The target was a stress-response A/B barrel domain-containing protein from Tremellomycetes. Its site lay mainly on helices, with adjoining loop and strand residues, and the binder was an antibody Fv.

Target sequence: MGKIIHIVLWKLKGNHEVAKEAISALYKVPGAESMKLGPPLIDARAKGFNWGLYSVFSSSEALQKYAVSEEHVKVVENNVKPNIEDILAYDFELDA

Starting design: VH: EVQLVQSGAEVKKPGESLKISCKGSGYKFTFYEIHWVRQAPGQRLEWMGSIDAFNGRPAYNQKFKDRFVFSLDTSVSTAYLQISSLKAEDTAVYYCARGQAVLLKYWGQGTTVTVSS VL: DIQMTQSPSSVSASVGDRVTITCSASQGSRYTFNWYQQKPGKAPKLLIYHVDSLQSGVPSRFSGSGSGTDFTLTISSLQPEDFATYYCQYNYYGIYTFGGGTKLEIK

Backbone model:
């Protein structure tokens, strides 16, 4: 029952500053212990992904409740999906 | 008013192929996954896999990787399940369902497939 | 693969009875259980998600509970429209596994 690291990478489309601002609505969605958005440090290694999310959840159950919450679903539909052309999600349990 | 409408019942012989359609409406089709679930007569529901309508990437339950193909036509908001080299054991009702953050909230009405000699 | 054991496989009960259906997973949870209702000739309907959260439109007589590997669906006062088959469903890292089902028959 360890903490979950939830990593999401996006390929932004359109105006990138507009996309980053729209995606920042994720900060208002409750459920994560912490959440950070940022660019890749080295573009050439990022395989075209140009915006990323690092977040921590207290458990896999907490991540799942966040994922299906009405607030999260609305932000994904209105702020995330319209501004991206690809997504990669990578979740793992933090070692105890 | 999310709706998934599936193509009609099929009666087939072993060795034939078929393609089931699942047309979504009432939502942005490319924003969600379509999952396929089968139910043989008197049996449990069995998840076959999914296809992400956003990027076209399928994910198959390993039990269904060889004769089952998921595809899309996003211009008509439709997902497809193609089954080749049909066997009698493929007799089942096949459902499509829309995934929402791993929940299968919306289901098609089911397509009954009968494979008999 | 995760194995799901659902019991009982069938139950016969009267209107007004309290009915309990159980489901066990072969491994501890990284995600949670969901419960579905399926009436004859119809698609499954989501009842309960995340162990104990009621889906919109589901009557409050339905409730879910459990933790670890063992989960329970309870109908507190059985109604005639509750005649159906009930399935538990476990999601483990995107793999969907359904229980064997419980056929509920009304006496």
């Amino acid at each position: 029952m360890g903490k979950i690291i939830h990593i999401v990478l996006w390929k932004l489309k359109g105006n990138h500053e507009v996309a980053k601002e729209a995606i920042s609505a994720l900060y208002k969605v409750p459920g994560a212990e912490s959440m950070k958005l940022g660019p890749p440090l080295i573009d050439a290694r990022a395989k075209g992904f140009n915006w990323g999310l690092y977040s921590v959840f207290s458990s896999s159950e907490a991540l799942q409740k966040y994922a299906v919450s009405e607030e999260h679903v609305k932000v994904v539909e209105n702020n995330v999906k319209p501004n991206i052309e690809d997504i990669l999600a990578y979740d793992f349990e933090l070692d105890a | 008013e999310v709706q998934l409408v599936q193509s009609g019942a099929e009666v087939k012989k072993p060795g034939e192929s078929l393609k089931i359609s699942c047309k979504g409406s009432g939502y942005k089709f490319t924003f969600y996954e379509i999952h396929w679930v089968r139910q043989a007569p008197g049996q449990r529901l069995e998840w076959m896999g999914s296809i992400d309508a956003f990027n076209g990437r399928p994910a198959y339950n390993q039990k269904f990787k060889d004769r089952f193909v998921f595809s899309l036509d996003t211009s008509v908001s439709t997902a497809y399940l193609q089954i080749s080299s049909l066997k009698a054991e493929d007799t089942a009702v096949y459902y499509c369902a829309r995934g929402q953050a791993v929940l299968l909230k919306y289901w098609g009405q089911g397509t009954t497939v009968t494979v008999s000699s | 693969d995760i194995q799901m054991t659902q019991s009982p496989s069938s139950v016969s009960a009267s209107v007004g009875d309290r009915v309990t259906i159980t489901c066990s997973a072969s491994q501890g949870s990284r995600y949670t259980f969901n419960w579905y209702q399926q009436k004859p000739g119809k698609a499954p309907k989501l009842l309960i998600y995340h162990v104990d959260s009621l889906q919109s439109g589901v009557p409050s007589r339905f409730s879910g509970s459990g933790s670890g590997t063992d989960f329970t669906l309870t109908i507190s006062s059985l109604q005639p429209e509750d005649f159906a088959t009930y399935y538990c469903q476990y999601n483990y890292y995107g793999i969907y596994t359904f229980g064997g089902g419980t056929k509920l028959e009304i006496k």

All structures and binding effects here were computed, and none was tested by experiment. H: and L: mark the binder's heavy and light chains, numbered sequentially rather than by an antibody scheme, and target residues have no prefix.

At the start, H:Phe31 and H:Tyr32 met Glu77, H:Phe54 lay against Lys81 and Ile84 to Asp86, and CDR-H3 covered Ala67 and Val68. The light chain reached Ser60, Gln64, Val68 and Glu93.

Step 1 checked H:F31Y, H:Q100F and L:T32S in silico, and the set looked like an upgrade. In CDR-H3, H:Gln100 had only grazed Val73, whereas phenylalanine packed against Val73 and Val76, plausibly a better match for these nonpolar side chains. H:Tyr31 kept only Lys81 of its predecessor's contacts with Glu77, Lys81 and Pro82, and L:Ser32 gained Gln64. No edit could be credited alone, and all three entered the baseline, the best design so far.

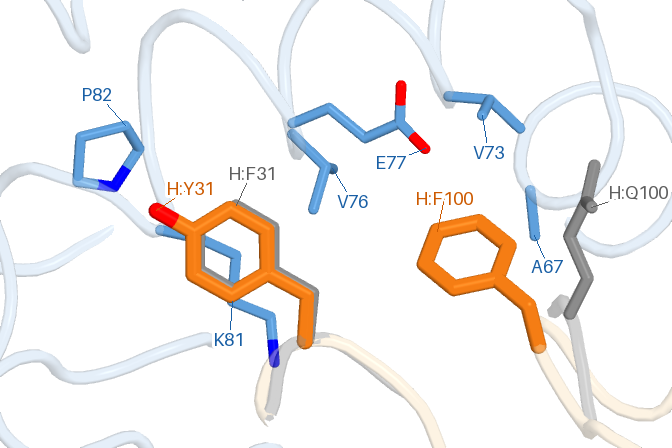
H:F31Y and H:Q100F near Val73, Val76, Glu77 and Lys81, with old side chains gray, new ones orange and target residues blue. Here and below, any dashes link polar atoms that lie close in one sampled model; a bond that most other predictions lack is treated as absent in the text.

Step 2 modified the binder through H:Y32Q, H:F100L and L:R30G, and its predicted affinity fell sharply. H:Tyr32 had hydrogen-bonded to Glu77, H:Phe100 had covered both valines, and L:Arg30 had made a backbone hydrogen bond to Ser60. The variant could not be placed reliably, so the loss of two aromatic rings was only a possible cause.

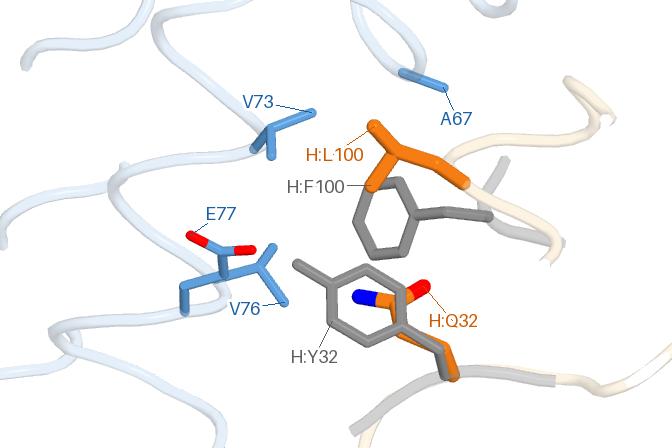
H:F100L and H:Y32Q laid onto the earlier pose, near Val73, Val76 and Glu77.

In step 3, H:Y32S, H:A101R and L:Y49P made the modeled binding far worse. The old residues had touched Glu77, Ala67 and Val68, and no dependable complex emerged for the new ones. Arginine may have crowded the alanine's space, or proline may have distorted the framework.

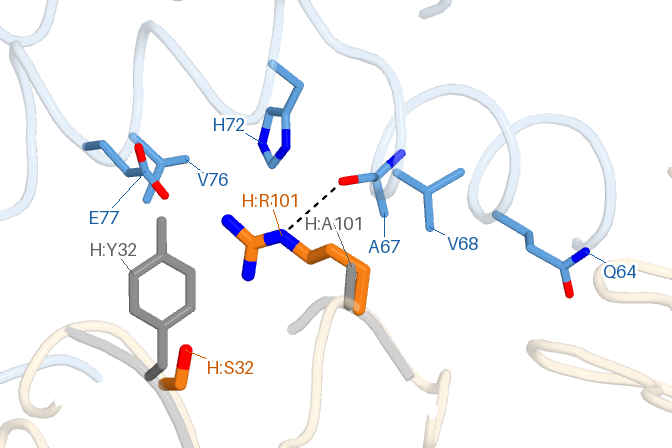
H:A101R and H:Y32S with Gln64, Ala67, Val68 and Glu77.

Under L:Y96L, in step 4, the predicted interface became much stronger, and the edit joined the baseline. Neither side chain at this CDR-L3 position held a target contact. Elsewhere, L:Tyr31 gained packing on Gln64 and L:Tyr93 on Ser60, while H:Arg57 lost its salt bridge to Asp86, H:Tyr32 its packing on Glu77 and H:Ala101 its packing on Val68. The smaller leucine perhaps let the loops settle differently, though these exchanges did not explain so large a gain.

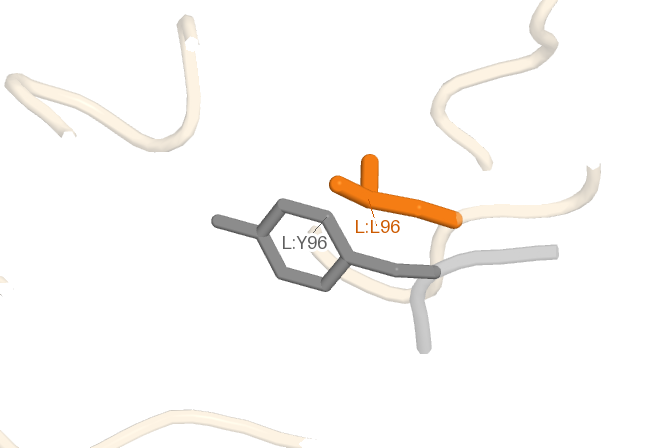
L:Y96L, with no target residue close enough to draw.

When the binder acquired H:R57Y, H:K105D and L:V51A in step 5, the complex was predicted to be about as stable as before. None of these positions steadily touched the target, before or after. H:Tyr32 regained packing on Glu77, H:Phe100 lost a contact with His72, and the baseline stood.

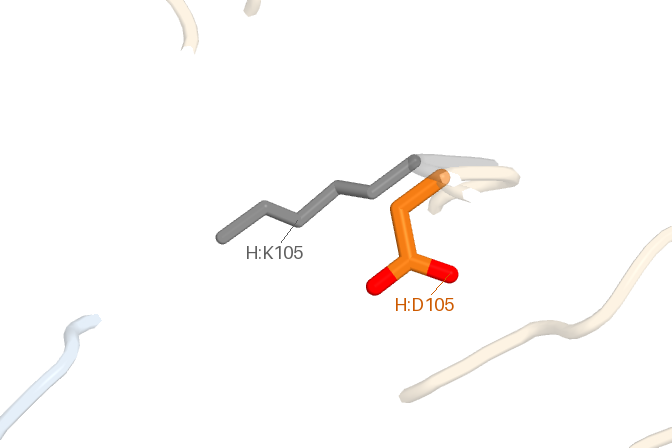
H:K105D, with no target residue within drawing range.

Step 6 checked H:G99A by computation, and it looked like a downgrade. This CDR-H3 position stayed off the target, yet L:His50 lost its hydrogen bond to the Glu61 backbone, while H:Tyr32 gained packing on Glu77. Glycine allows tight spaces and backbone angles that alanine does not, so the added methyl may have shifted the loop.

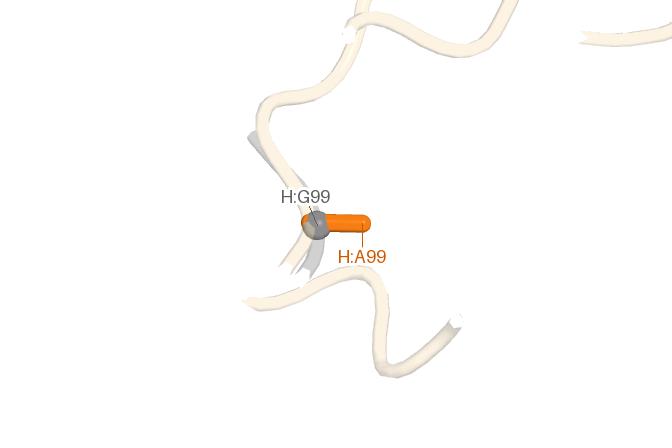
H:G99A, with no target residue near enough to show.

Through H:F54Y, H:A101M and L:S32A, step 7 greatly lowered the expected affinity. H:Phe54 had spanned Lys81 and Ile84 to Ile87, H:Ala101 had rested on Ala67 with a backbone hydrogen bond to Gln64, and L:Ser32 had brushed Gln64. Added bulk at either heavy-chain position might have interfered, but there was no trustworthy pose to show it.

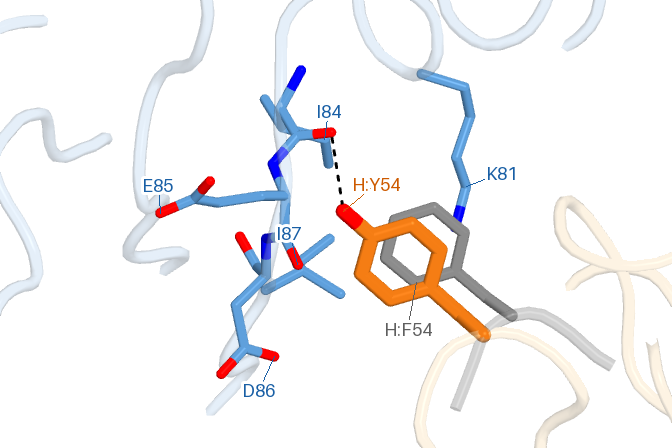
H:F54Y beside Lys81 and Ile84 to Ile87.

In step 8, L:F33L, L:S53T and L:Q55K left the predicted binding essentially unchanged. Old and new residues alike lacked lasting target contacts, which probably explained the tolerance. L:His50 picked up packing on Gln64, but the edits were not kept.

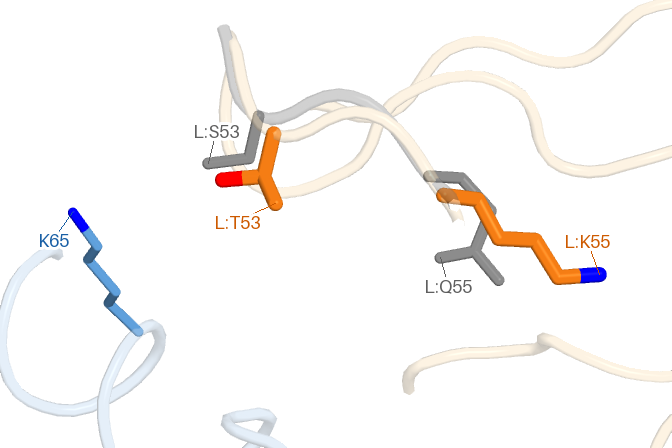
L:S53T and L:Q55K with Lys65.

Under H:F54V, in step 9, the modeled interface became weaker. The CDR-H2 ring had lain across Lys81, Ile84, Glu85, Asp86 and Ile87, whereas valine only skimmed the last three. H:Asn55 gained a hydrogen bond to Asp86, but H:Tyr31 lost Glu77 and H:Phe100 lost His72. Even charged residues offer carbon atoms for packing, and valine seemed too short to cover them.

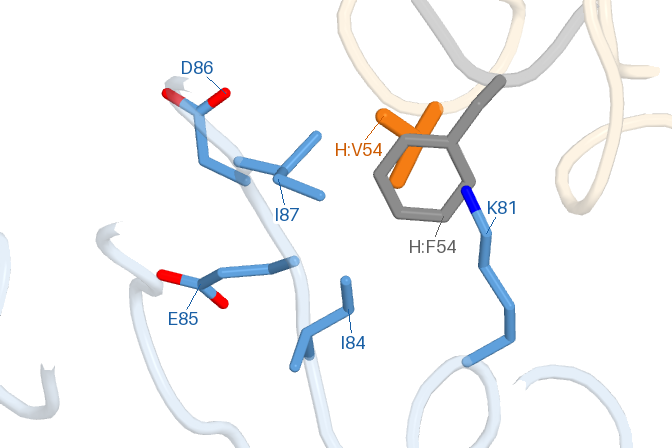
H:F54V beside Lys81 and Ile84 to Ile87.

With L:V51A alone, in step 10, the computed stability of the complex held about level. Neither residue at this CDR-L2 position engaged the target. Neighboring L:His50 added packing on Gln64 and a hydrogen bond to the Lys65 backbone without evident benefit, and the baseline stayed.

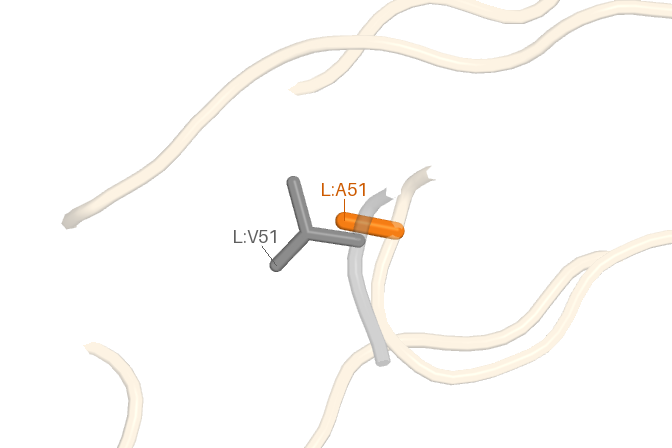
L:V51A, with no target residue close enough to appear.

Step 11 tried L:S32H, L:H50K and L:Y93Q in silico, and they looked like a major downgrade. L:His32 went beyond serine's light touch, packing on Glu61 and Gln64 and hydrogen-bonding to the Glu61 backbone. However, L:Lys50 traded histidine's bond to that backbone and its packing on Glu61 and Lys65 for a contact with Val68. L:Gln93 let go of Ser60, and L:Tyr49 of Val68. The new contacts apparently did not make up for the old.

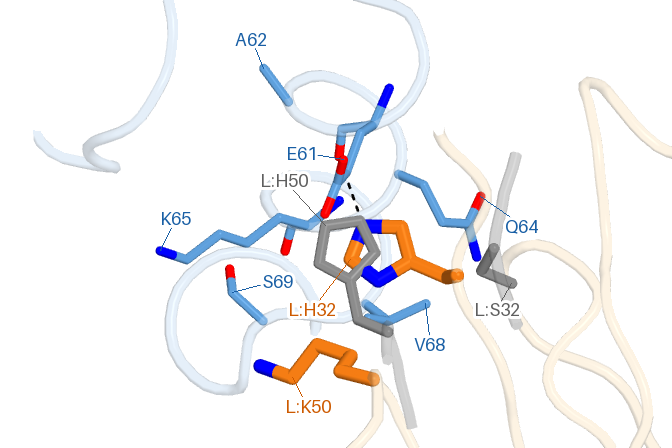
L:H50K and L:S32H among Glu61, Gln64, Lys65 and Val68.

Step 12 altered the binder through H:Y31Q, H:Y32R and L:R30H, and predicted affinity dropped steeply. In the baseline, H:Tyr31 lay on Glu77, Lys81 and Pro82, H:Tyr32 hydrogen-bonded to Glu77, and L:Arg30 bonded to Ser60 and formed a salt bridge with Glu61. Arginine could in principle have paired with Glu77, but the variant's placement was too uncertain to reveal any contacts.

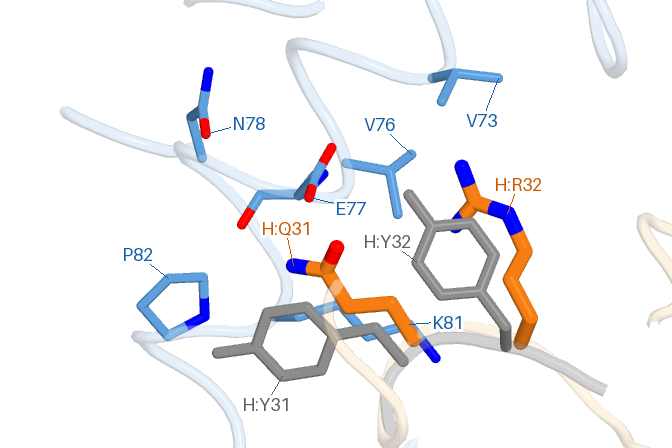
H:Y31Q and H:Y32R near Glu77, Lys81 and Pro82.

In step 13, H:V102Y, L:S29G and L:N91M made the design bind better in the model, and all three joined the baseline. L:Gly29 formed a backbone hydrogen bond to Ser60 that serine had lacked, perhaps through glycine's flexibility. In CDR-L3, L:Met91 packed on Gln64, which the shorter asparagine had hardly reached. H:Tyr102, like the valine, stayed off the target. L:Arg30 lost its Ser60 bond and gained a salt bridge to Glu93, L:His50 gained Gln64, and L:Tyr93 left Ser60. The edits' separate shares were unknown.

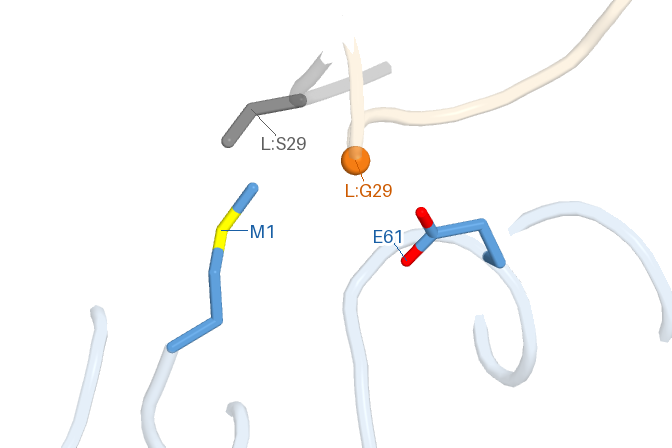
L:S29G near Met1 and Glu61, with the old binder laid onto the new pose.

Under H:F54I, H:F100V and L:G28F, in step 14, the computed interface became much weaker. H:Ile54 retained only Ile84 and Glu85, and H:Val100 kept Val73 but lost His72 and Val76. L:His50 also lost Glu61 and Gln64. New contacts from L:Phe28 to Met1, H:Asn55 to Asp86 and L:Ser32 to Gln64 did not compensate, suggesting that the heavy-chain sites needed breadth as well as hydrophobicity.

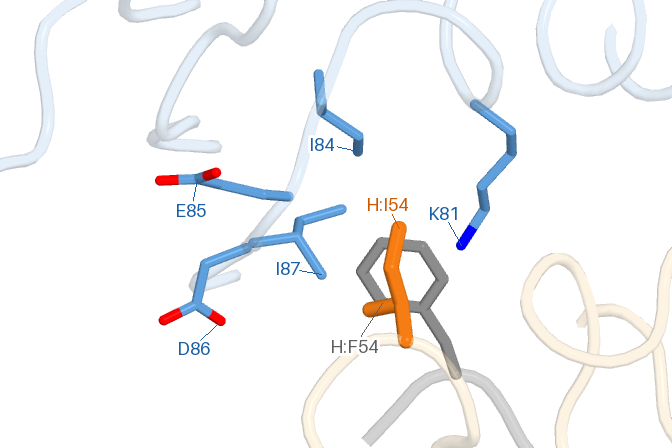
H:F54I beside Lys81 and Ile84 to Ile87.

Once the binder acquired H:K28S, H:Y31N and L:S32N in step 15, the complex was predicted to be far less stable. H:Lys28 and L:Ser32 had only grazed Glu77 and Gln64, respectively, so H:Tyr31's packing on Glu77, Lys81 and Pro82 seemed the likelier loss. No reliable pose was available to confirm this.

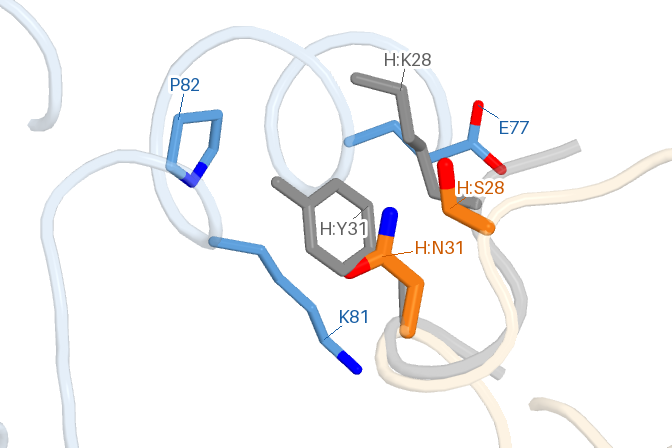
H:Y31N and H:K28S with Glu77, Lys81 and Pro82.

Step 16 checked H:F100L, L:Y31N and L:Y49W computationally, and the result looked much worse. H:Leu100 reached Val73 but not His72 or Val76. L:Asn31 only brushed Ser60, Glu61 and Gln64, where tyrosine had packed on Ser60 and Gln64 and made a backbone hydrogen bond to Ser60. L:Trp49 preserved the Val68 contact, while L:His50 lost its Glu61 bond and Gln64 packing. Reduced coverage by the two smaller residues was a plausible cause.

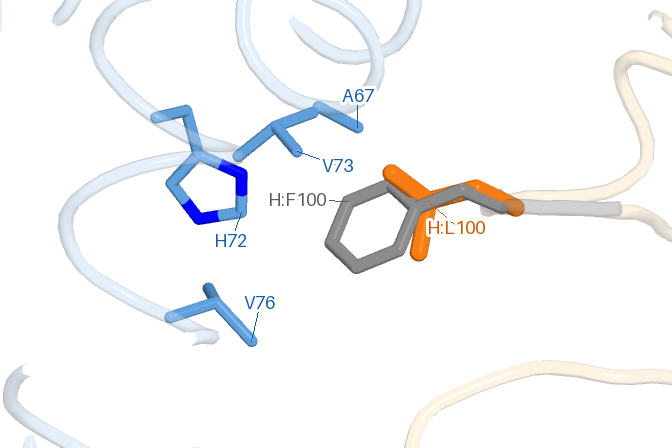
H:F100L with Ala67, His72, Val73 and Val76.

Step 17 changed the binder through H:Y31M alone, and its expected affinity fell greatly. In CDR-H1, methionine kept Glu77 and Lys81 but exchanged Pro82 for Val76. H:Lys28 gained packing on Glu77, while L:Tyr31 lost its packing on Ser60 and Gln64. Aromatic rings stack well on proline, and that contact may have helped seat the whole binder.

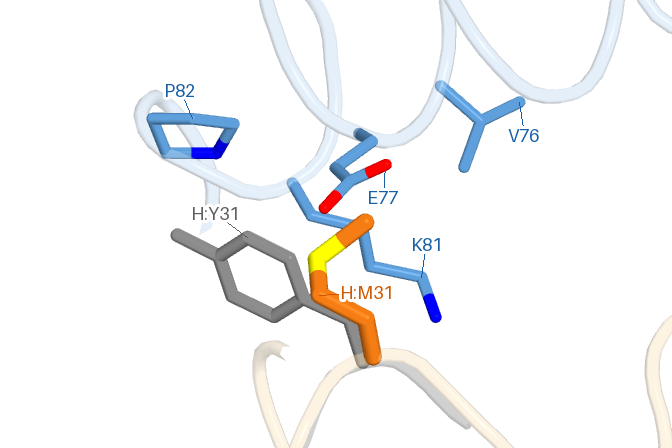
H:Y31M with Val76, Glu77, Lys81 and Pro82.

The best design overall was the baseline from step 13, predicted to bind far better than the start, with a confidently modeled interface. It carried H:F31Y, H:Q100F, H:V102Y, L:S29G, L:T32S, L:N91M and L:Y96L.

Final design: VH: EVQLVQSGAEVKKPGESLKISCKGSGYKFTYYEIHWVRQAPGQRLEWMGSIDAFNGRPAYNQKFKDRFVFSLDTSVSTAYLQISSLKAEDTAVYYCARGFAYLLKYWGQGTTVTVSS VL: DIQMTQSPSSVSASVGDRVTITCSASQGGRYSFNWYQQKPGKAPKLLIYHVDSLQSGVPSRFSGSGSGTDFTLTISSLQPEDFATYYCQYMYYGILTFGGGTKLEIK

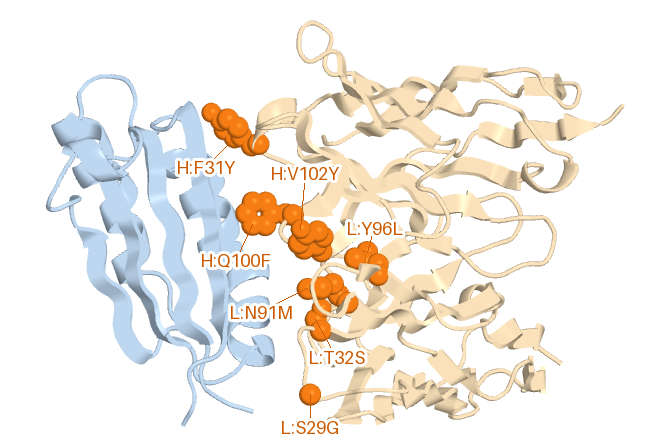
The whole final complex, with the target pale blue, the binder pale orange and side chains that differ from the start as orange spheres.

The predictions favored aromatic rings along the heavy-chain side: H:Tyr31 on Glu77, Lys81 and Pro82, H:Phe54 on Lys81 and Ile84 to Ile87, and H:Phe100 on His72, Val73 and Val76. Single edits supported the first two, while the third rested on combined edits. The favored design also kept H:Tyr32 hydrogen-bonded to Glu77, a small H:Ala101 against Gln64 and Ala67, and H:Leu103 and L:Tyr49 on Val68.

On the light chain, the models favored backbone hydrogen bonds from L:Gly29 and L:Tyr31 to Ser60, a positive L:Arg30 near Glu93, L:His50 bonded to the Glu61 backbone, and L:Met91 packed on Gln64. Away from the target, they preferred L:Leu96 to tyrosine and H:Gly99 to alanine. They argued against replacing the contacting rings with aliphatic or small polar side chains and, less certainly, against enlarging H:Ala101 or replacing L:His50.